The target is a bacterial NADPH-dependent oxidoreductase: MTKIGIITGSTRPGRNSLQVAQWVKNIADKRGDAEYEIVDLKDYNLPMYAEPVAAVLSQDYQTPEAIPWSQKIAELDGYVFICPEYNRSVTSALKNAIDYLYVEWNNKAAGIVSYGSTGGVRGAEALRVILWELQVPTVRTHPAMSLFTDFVNMSEFKPADIHEGSVTTLLDQVNAWTNAFEPLRTQ

The starting design is a 69-residue minibinder: HDDEEFERTLSNYIEFIAQAIEMLAELAEEAEEDGDEETEEMIEWVLEELEDELDDAAEFLEEAEEANR

Computed backbone of the complex, before any changes:
């Protein structure tokens, strides 16, 4: 069965990405088309990236925490990134986690669910460019959550009802692309 | 780091998408020959979306190249 990881994009105390990931997973679990798993970056305790050899050149990781991270990303067939916007870009935590790996990402489709004061759209666009380097195309539908209208006090996630339809469409696209790319993953 | 490296990243991505389109087109033809209409329709839908992605990425590369002239 197709395995899709819903990756949280932040690790700070008080972060919102886990609530968003749980909400996406609740919608996804009703579908029966794939196995959906929350991949919480906080659980992997990745130190600041400092590998002596770039991930594109080697998977002989010297950082012990990279090993379970590599294994988790490699076993997944596709992704949904929960992408907060920090300083007009991706979070340092998400960028750090992405930078540890290379081939584990390759040839896999992804969706982006962003949030921020303006929906997190600048963070999402930065993430798309990062994923291009990794041969991870992102589907067109992009739910963007506003800290002002989809959260209470910018800390309790209360999405407007319209967003469930967008997430459903995103999941349709991620599933279709992930299944279509299966031959690329077996090469 | 420079704008030439970004243009190279985007060019490599475009080539990846083009190769994926080519492979998927072959798989859609195989599904059609096998009478597997559900698989054929799913792949053709994804192909349409990838062709749009290719066009968007190519336009973005062209804009980046113009900005660097």
């Amino acid at each position: 069965m197709t395995k899709i990881g819903i990756i949280t994009g932040s690790t700070r105390p008080g972060r919102n990405s886990l609530q968003v990931a749980q909400w996406v997973k609740n919608i996804a679990d009703k579908r029966g088309d794939a196995e959906y798993e929350i991949v919480d970056l906080k659980d992997y305790n990745l130190p600041m990236y400092a590998e002596p050899v770039a991930a594109v050149l080697s998977q002989d990781y010297q950082t012990p925490e990279a090993i379970p991270w590599s294994q988790k990303i490699a076993e997944l067939d596709g992704y949904v990134f929960i992408c907060p916007e920090y300083n007009r870009s991706v979070t340092s935590a998400l960028k750090n986690a992405i930078d540890y790996l290379y081939v584990e990402w390759n040839n896999k489709a992804a969706g982006i669910v962003s949030y921020g004061s303006t929906g997190g759209v600048r963070g999402a666009e930065a993430l798309r460019v990062i994923l291009w380097e990794l041969q991870v195309p992102t589907v067109r539908t992009h739910p963007a959550m506003s800290l002002f209208t989809d959260f209470v006090n910018m800390s309790e996630f209360k999405p407007a009802d319209i967003h469930e339809g967008s997430v459903t469409t995103l999941l349709d696209q991620v599933n279709a692309w992930t299944n279509a790319f299966e031959p690329l993953r077996t090469q | 780091h420079d704008d030439e490296e970004f243009e190279r990243t985007l060019s490599n991505y475009i080539e990846f998408i083009a190769q994926a389109i080519e492979m998927l087109a072959e798989l859609a033809e195989e599904a059609e020959e096998d009478g597997d209409e559900e698989t054929e329709e799913m792949i053709e839908w994804v192909l349409e979306e990838l062709e749009d992605e290719l066009d968007d990425a190519a336009e973005f590369l062209e804009e980046a190249e113009e900005a660097n002239r």

The site is largely helical. One target helix presents E125, R128, V129, W132 and E133, followed by a loop carrying Q135 and P137. Another offers a mostly hydrophobic stretch that includes A176, W177, A180, F181, P183 and L184. The binder lays two helices across this surface. Every target residue we discuss is numbered above 100, so lower numbers always belong to the binder. All structures and effects here come from computational predictions assessed at the interface, and none is measured.

## Round 1: position 27

We begin with L27→F, which is predicted to improve binding. This residue, in the binder's first helix, rests against the target's P183 both before and after. An aromatic ring offers proline a broad, flat face, which may suit it better than leucine's branched tip. Elsewhere, F6 picks up W132 and M42 picks up N179. The variant becomes the current lead.

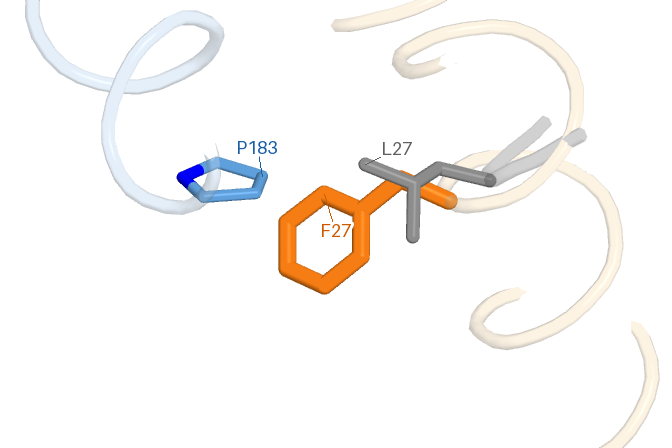
L27→F beside the target's P183, with the old side chain in gray, the new one in orange and the target in blue. The close-ups each come from a single predicted structure, whose polar contacts are dashed; only those that persist from model to model count as bonds in the text.

## Round 2: positions 10 and 56

L10→V/D56→E ranks about the same as the current lead, so we leave it behind. The smaller valine still touches W132, while the longer glutamate, in the second helix, keeps the salt bridge to R140 and adds one to R128. However, F6 and T9 lose contact with W132, so gains and losses may cancel.

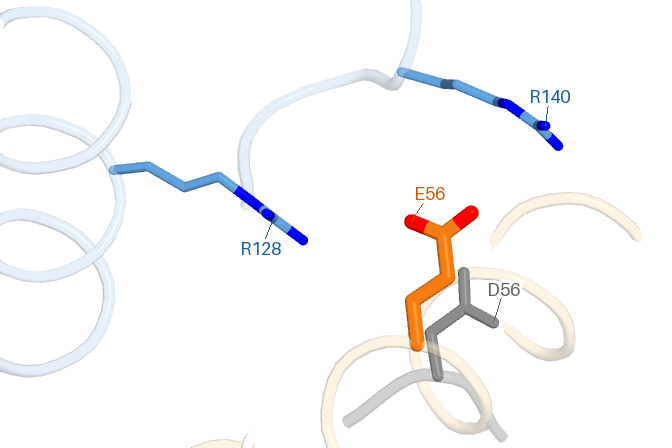
D56→E with the target's R128 and R140.

## Round 3: positions 16, 24 and 52

With F16→Y/L24→G/D52→Y, the modelled interface deteriorates sharply, and the binder can no longer be placed reliably. In the current lead, F16 lies against N107, Q135 and P137, L24 covers A180 and F181, and D52 only grazes R140. Glycine removes a hydrophobic side chain and tends to destabilize helices, making it a plausible culprit, but we cannot separate the three mutations.

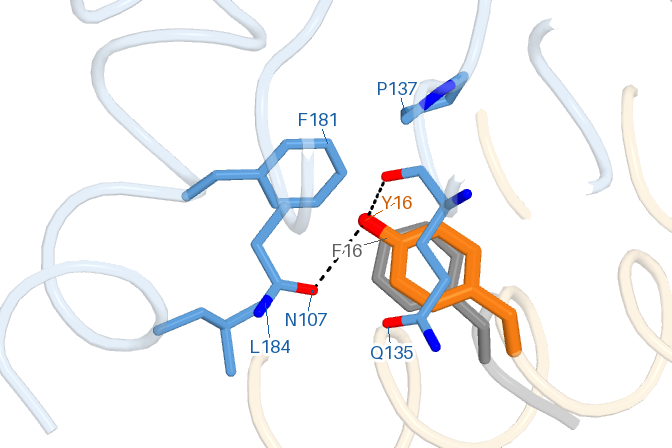
F16→Y with the target's N107, Q135, P137, F181 and L184.

## Round 4: position 60

F60→R is predicted to strengthen binding. Phenylalanine, late in the second helix, lay against W132. Arginine preserves that contact and adds a salt bridge to E125, which apparently outweighs having the positive R128 nearby. We carry R60 forward.

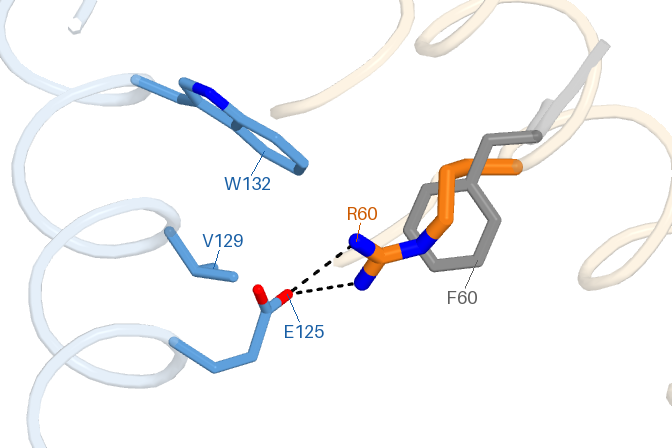
F60→R among the target's E125, V129 and W132.

## Round 5: position 13

Y13→W ranks far worse than the current lead. Tyrosine, in the first helix, sits against W132 and P137; tryptophan keeps both and also reaches Q135 and V136. But T9 loses its packing on E133, I17 leaves P137, and E49 gives up its hydrogen bond to W177. The larger ring may shift the binder, at a cost that new salt bridges from E49 and D52 to R140 do not repay.

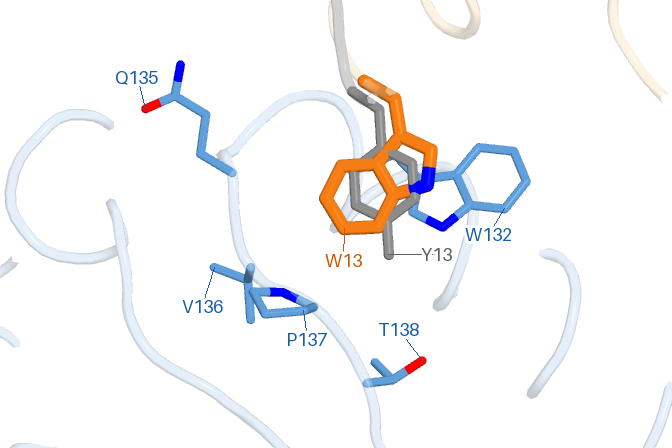
Y13→W with the target's W132, Q135, V136, P137 and T138.

## Round 6: position 13 again

Y13→I is predicted to weaken binding. Isoleucine holds W132 but loses P137. Nearby, F6 comes away from V129 and W132, and L10 from W132, although N12 and F16 find new partners. With both a larger and a smaller replacement faring worse, tyrosine seems well matched to this space, and it stays.

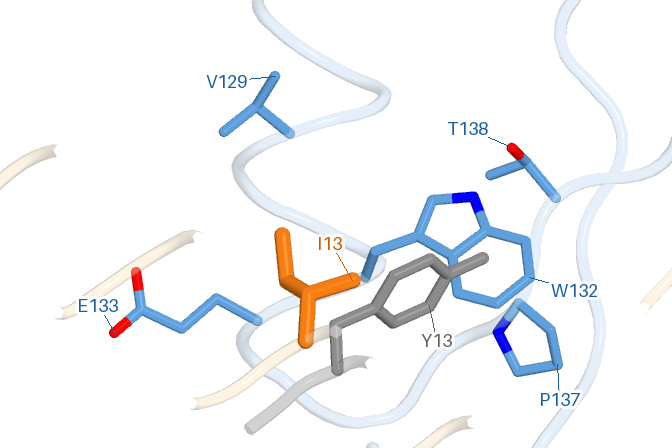
Y13→I with the target's V129, W132, E133, P137 and T138.

## Round 7: positions 16, 23 and 27

F16→I/M23→E/F27→Y is predicted to be very harmful, and yields no trustworthy model of the complex. It removes the ring beside Q135 and P137, puts a charge where methionine touched L184 and Q187, and adds a hydroxyl near P183. Charge against a leucine could be costly, but any of these changes might contribute.

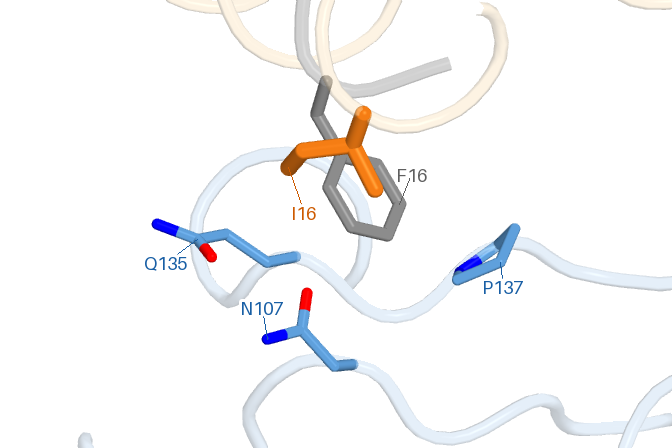
F16→I with the target's N107, Q135 and P137.

## Round 8: positions 20, 33 and 53

The modelled interface improves with A20→L/E33→Q/E53→A, which becomes the current lead. Alanine 20, in the first helix, scarcely reached L184, whereas leucine packs against F181. Position 33 has no lasting target contact either way, and position 53 gives up its salt bridge to R128. Y13 gains a hydrogen bond to W132 and F27 reaches L184, while F6, I17 and M23 lose some contact. Filling hydrophobic space beside F181 is a reasonable explanation, though the leucine is never tested alone.

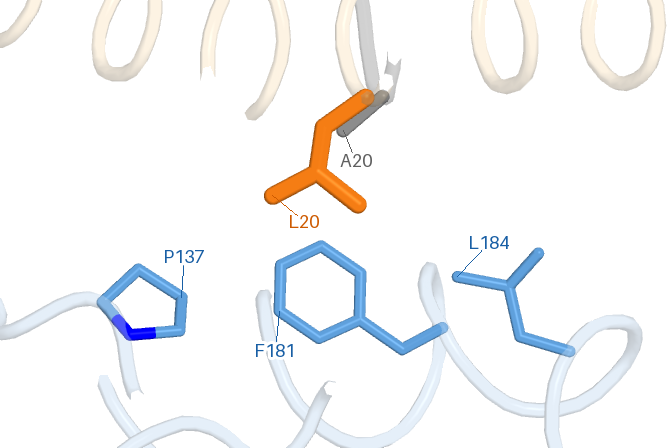
A20→L with the target's P137, F181 and L184.

## Round 9: positions 42 and 45

M42→L/W45→N, both in the second helix, leaves predicted binding essentially unchanged and is not kept. Leucine retains A176 and N179 but misses A180, as L24 now does too. Asparagine gives up tryptophan's contacts with Q173 and A176, suggesting that the large ring contributes little here.

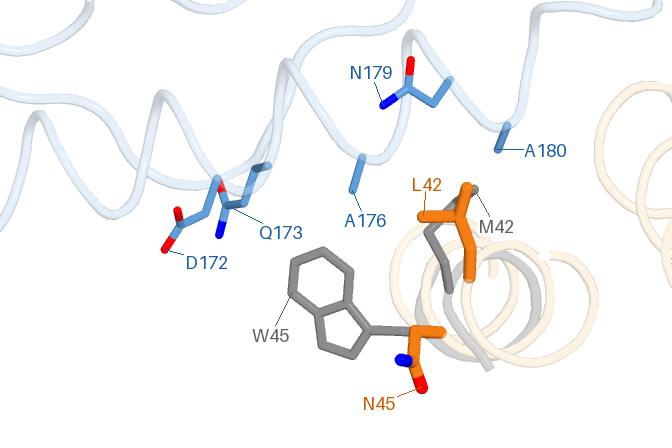
M42→L/W45→N with the target's D172, Q173, A176, N179 and A180.

## Round 10: positions 24 and 45

L24→W/W45→Y is predicted to impair binding severely, leaving the binder's position uncertain. Since position 45 tolerated asparagine in the previous pair, suspicion falls on position 24, where tryptophan may be too bulky for leucine's place against A180 and F181. The tyrosine could still contribute.

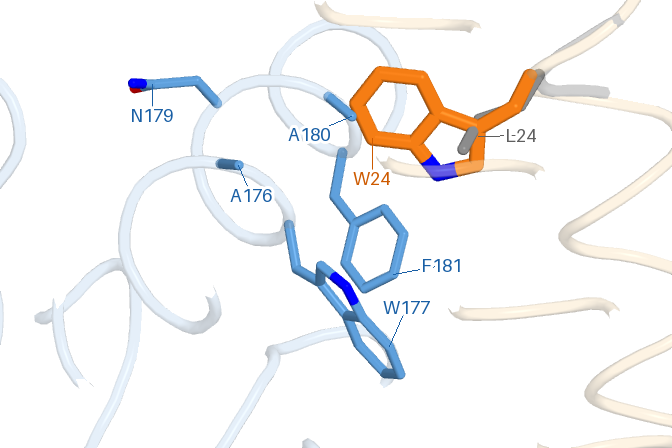
L24→W, laid onto the earlier design's pose, with the target's A176, W177, N179, A180 and F181.

## Round 11: position 22

E22→A is predicted to be harmless, but brings no gain. Neither side chain makes steady contact with the target from this spot on the first helix, which probably explains the indifference. The current lead stands.

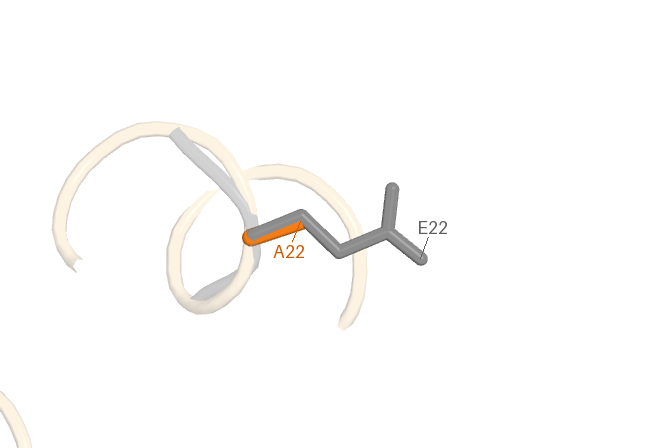
E22→A, with no target residue close enough to be drawn.

## Round 12: positions 20, 46 and 50

L20→F/V46→A/L50→W ranks much worse, with no dependable pose to inspect. In the current lead, L20 meets F181, V46 sits against A176, W177 and A180, and L50 touches W177. Two bigger rings could crowd this patch while alanine leaves a gap, though we cannot assign the blame.

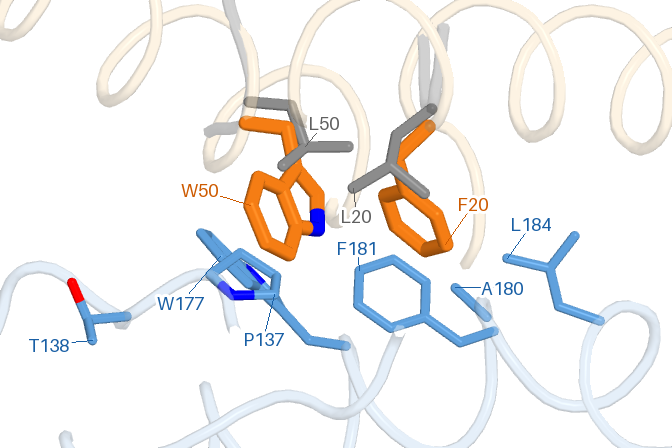
L20→F/L50→W, laid onto the earlier design's pose, with the target's P137, T138, W177, A180, F181 and L184.

## Round 13: positions 6 and 9

F6→Y/T9→I is predicted to be helpful, and we carry both forward. Near the start of the first helix, tyrosine packs on V129 as phenylalanine did. Isoleucine loses threonine's hydrogen bond to E133, but still lies against that residue and now reaches V129. Better hydrophobic cover of the valine may explain the gain, although neither mutation is isolated.

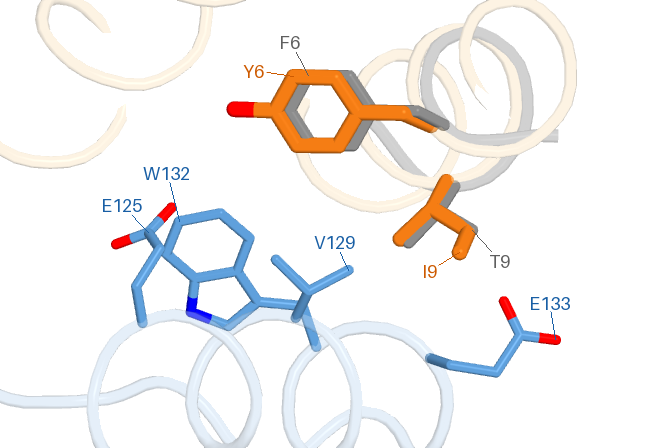
F6→Y/T9→I with the target's E125, V129, W132 and E133.

## Round 14: positions 41 and 42

For E41→D/M42→L, the ranking hardly moves, and the current lead remains. Position 41 stays clear of the target with either acid. As in round 9, leucine keeps A176 and N179, and both it and L24 lose A180; this time L50 gains F181. Position 42 seems to accept either hydrophobic side chain.

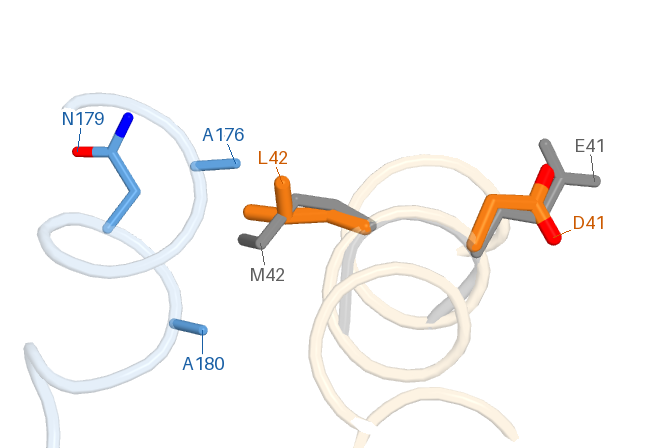
E41→D/M42→L with the target's A176, N179 and A180.

## Round 15: position 49

E49→R is predicted to impair binding. Glutamate, in the second helix, both packs against W177 and hydrogen-bonds to it, while arginine keeps only the packing. Tryptophan's ring NH needs an acceptor, which arginine's side chain cannot supply, and that probably accounts for the loss. E49 stays.

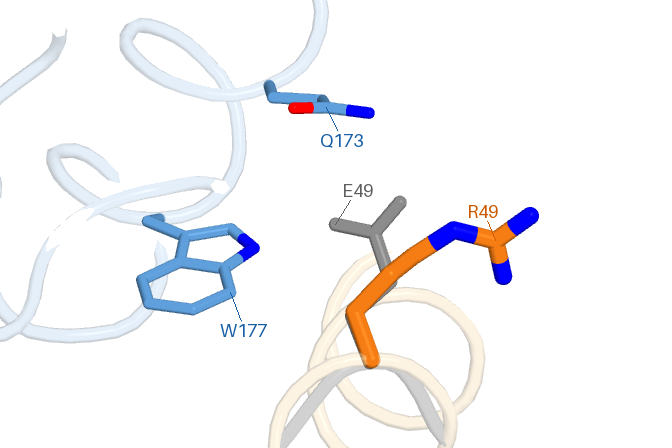
E49→R with the target's Q173 and W177.

## The resulting design

The best design is the one from round 13, carrying F6→Y/T9→I/A20→L/L27→F/E33→Q/E53→A/F60→R. It ranks far better than the start, and its interface is predicted with confidence.

Its sequence is: HDDEEYERILSNYIEFIAQLIEMLAEFAEEAEQDGDEETEEMIEWVLEELEDALDDAAERLEEAEEANR

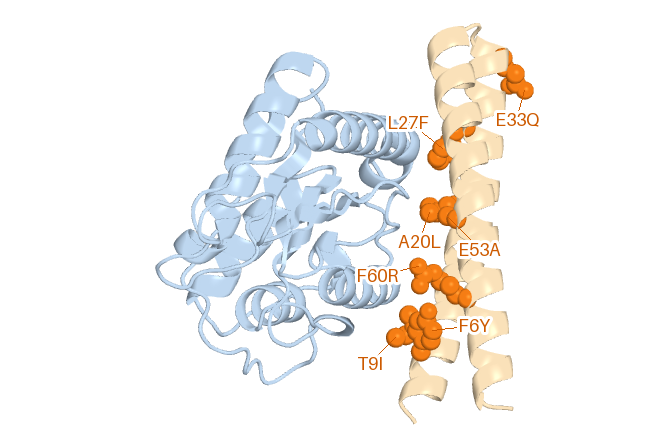
The whole final complex, with the target in pale blue, the binder in pale orange and side chains that differ from the start as orange spheres.

So what does this target want? Around V129 and W132, the predictions favor nonpolar packing from binder positions 6, 9 and 10, tyrosine at 13 spanning W132 and P137, and arginine at 60 to pair with E125. Along the other target helix, they favor phenylalanine at 27 against P183 and a hydrogen-bond acceptor at 49 for W177. They also support keeping F16 beside the loop and mid-sized hydrophobic residues at 20, 23, 24, 46 and 50, although that evidence comes from combined mutations.

Positions 22, 33, 41, 42 and 45 look more forgiving, and the salt bridge from 53 appears dispensable. The predictions argue against tryptophan or isoleucine at 13 and arginine at 49 and, more tentatively, against glycine, charge or oversized rings facing the target's hydrophobic stretch from W177 to L184.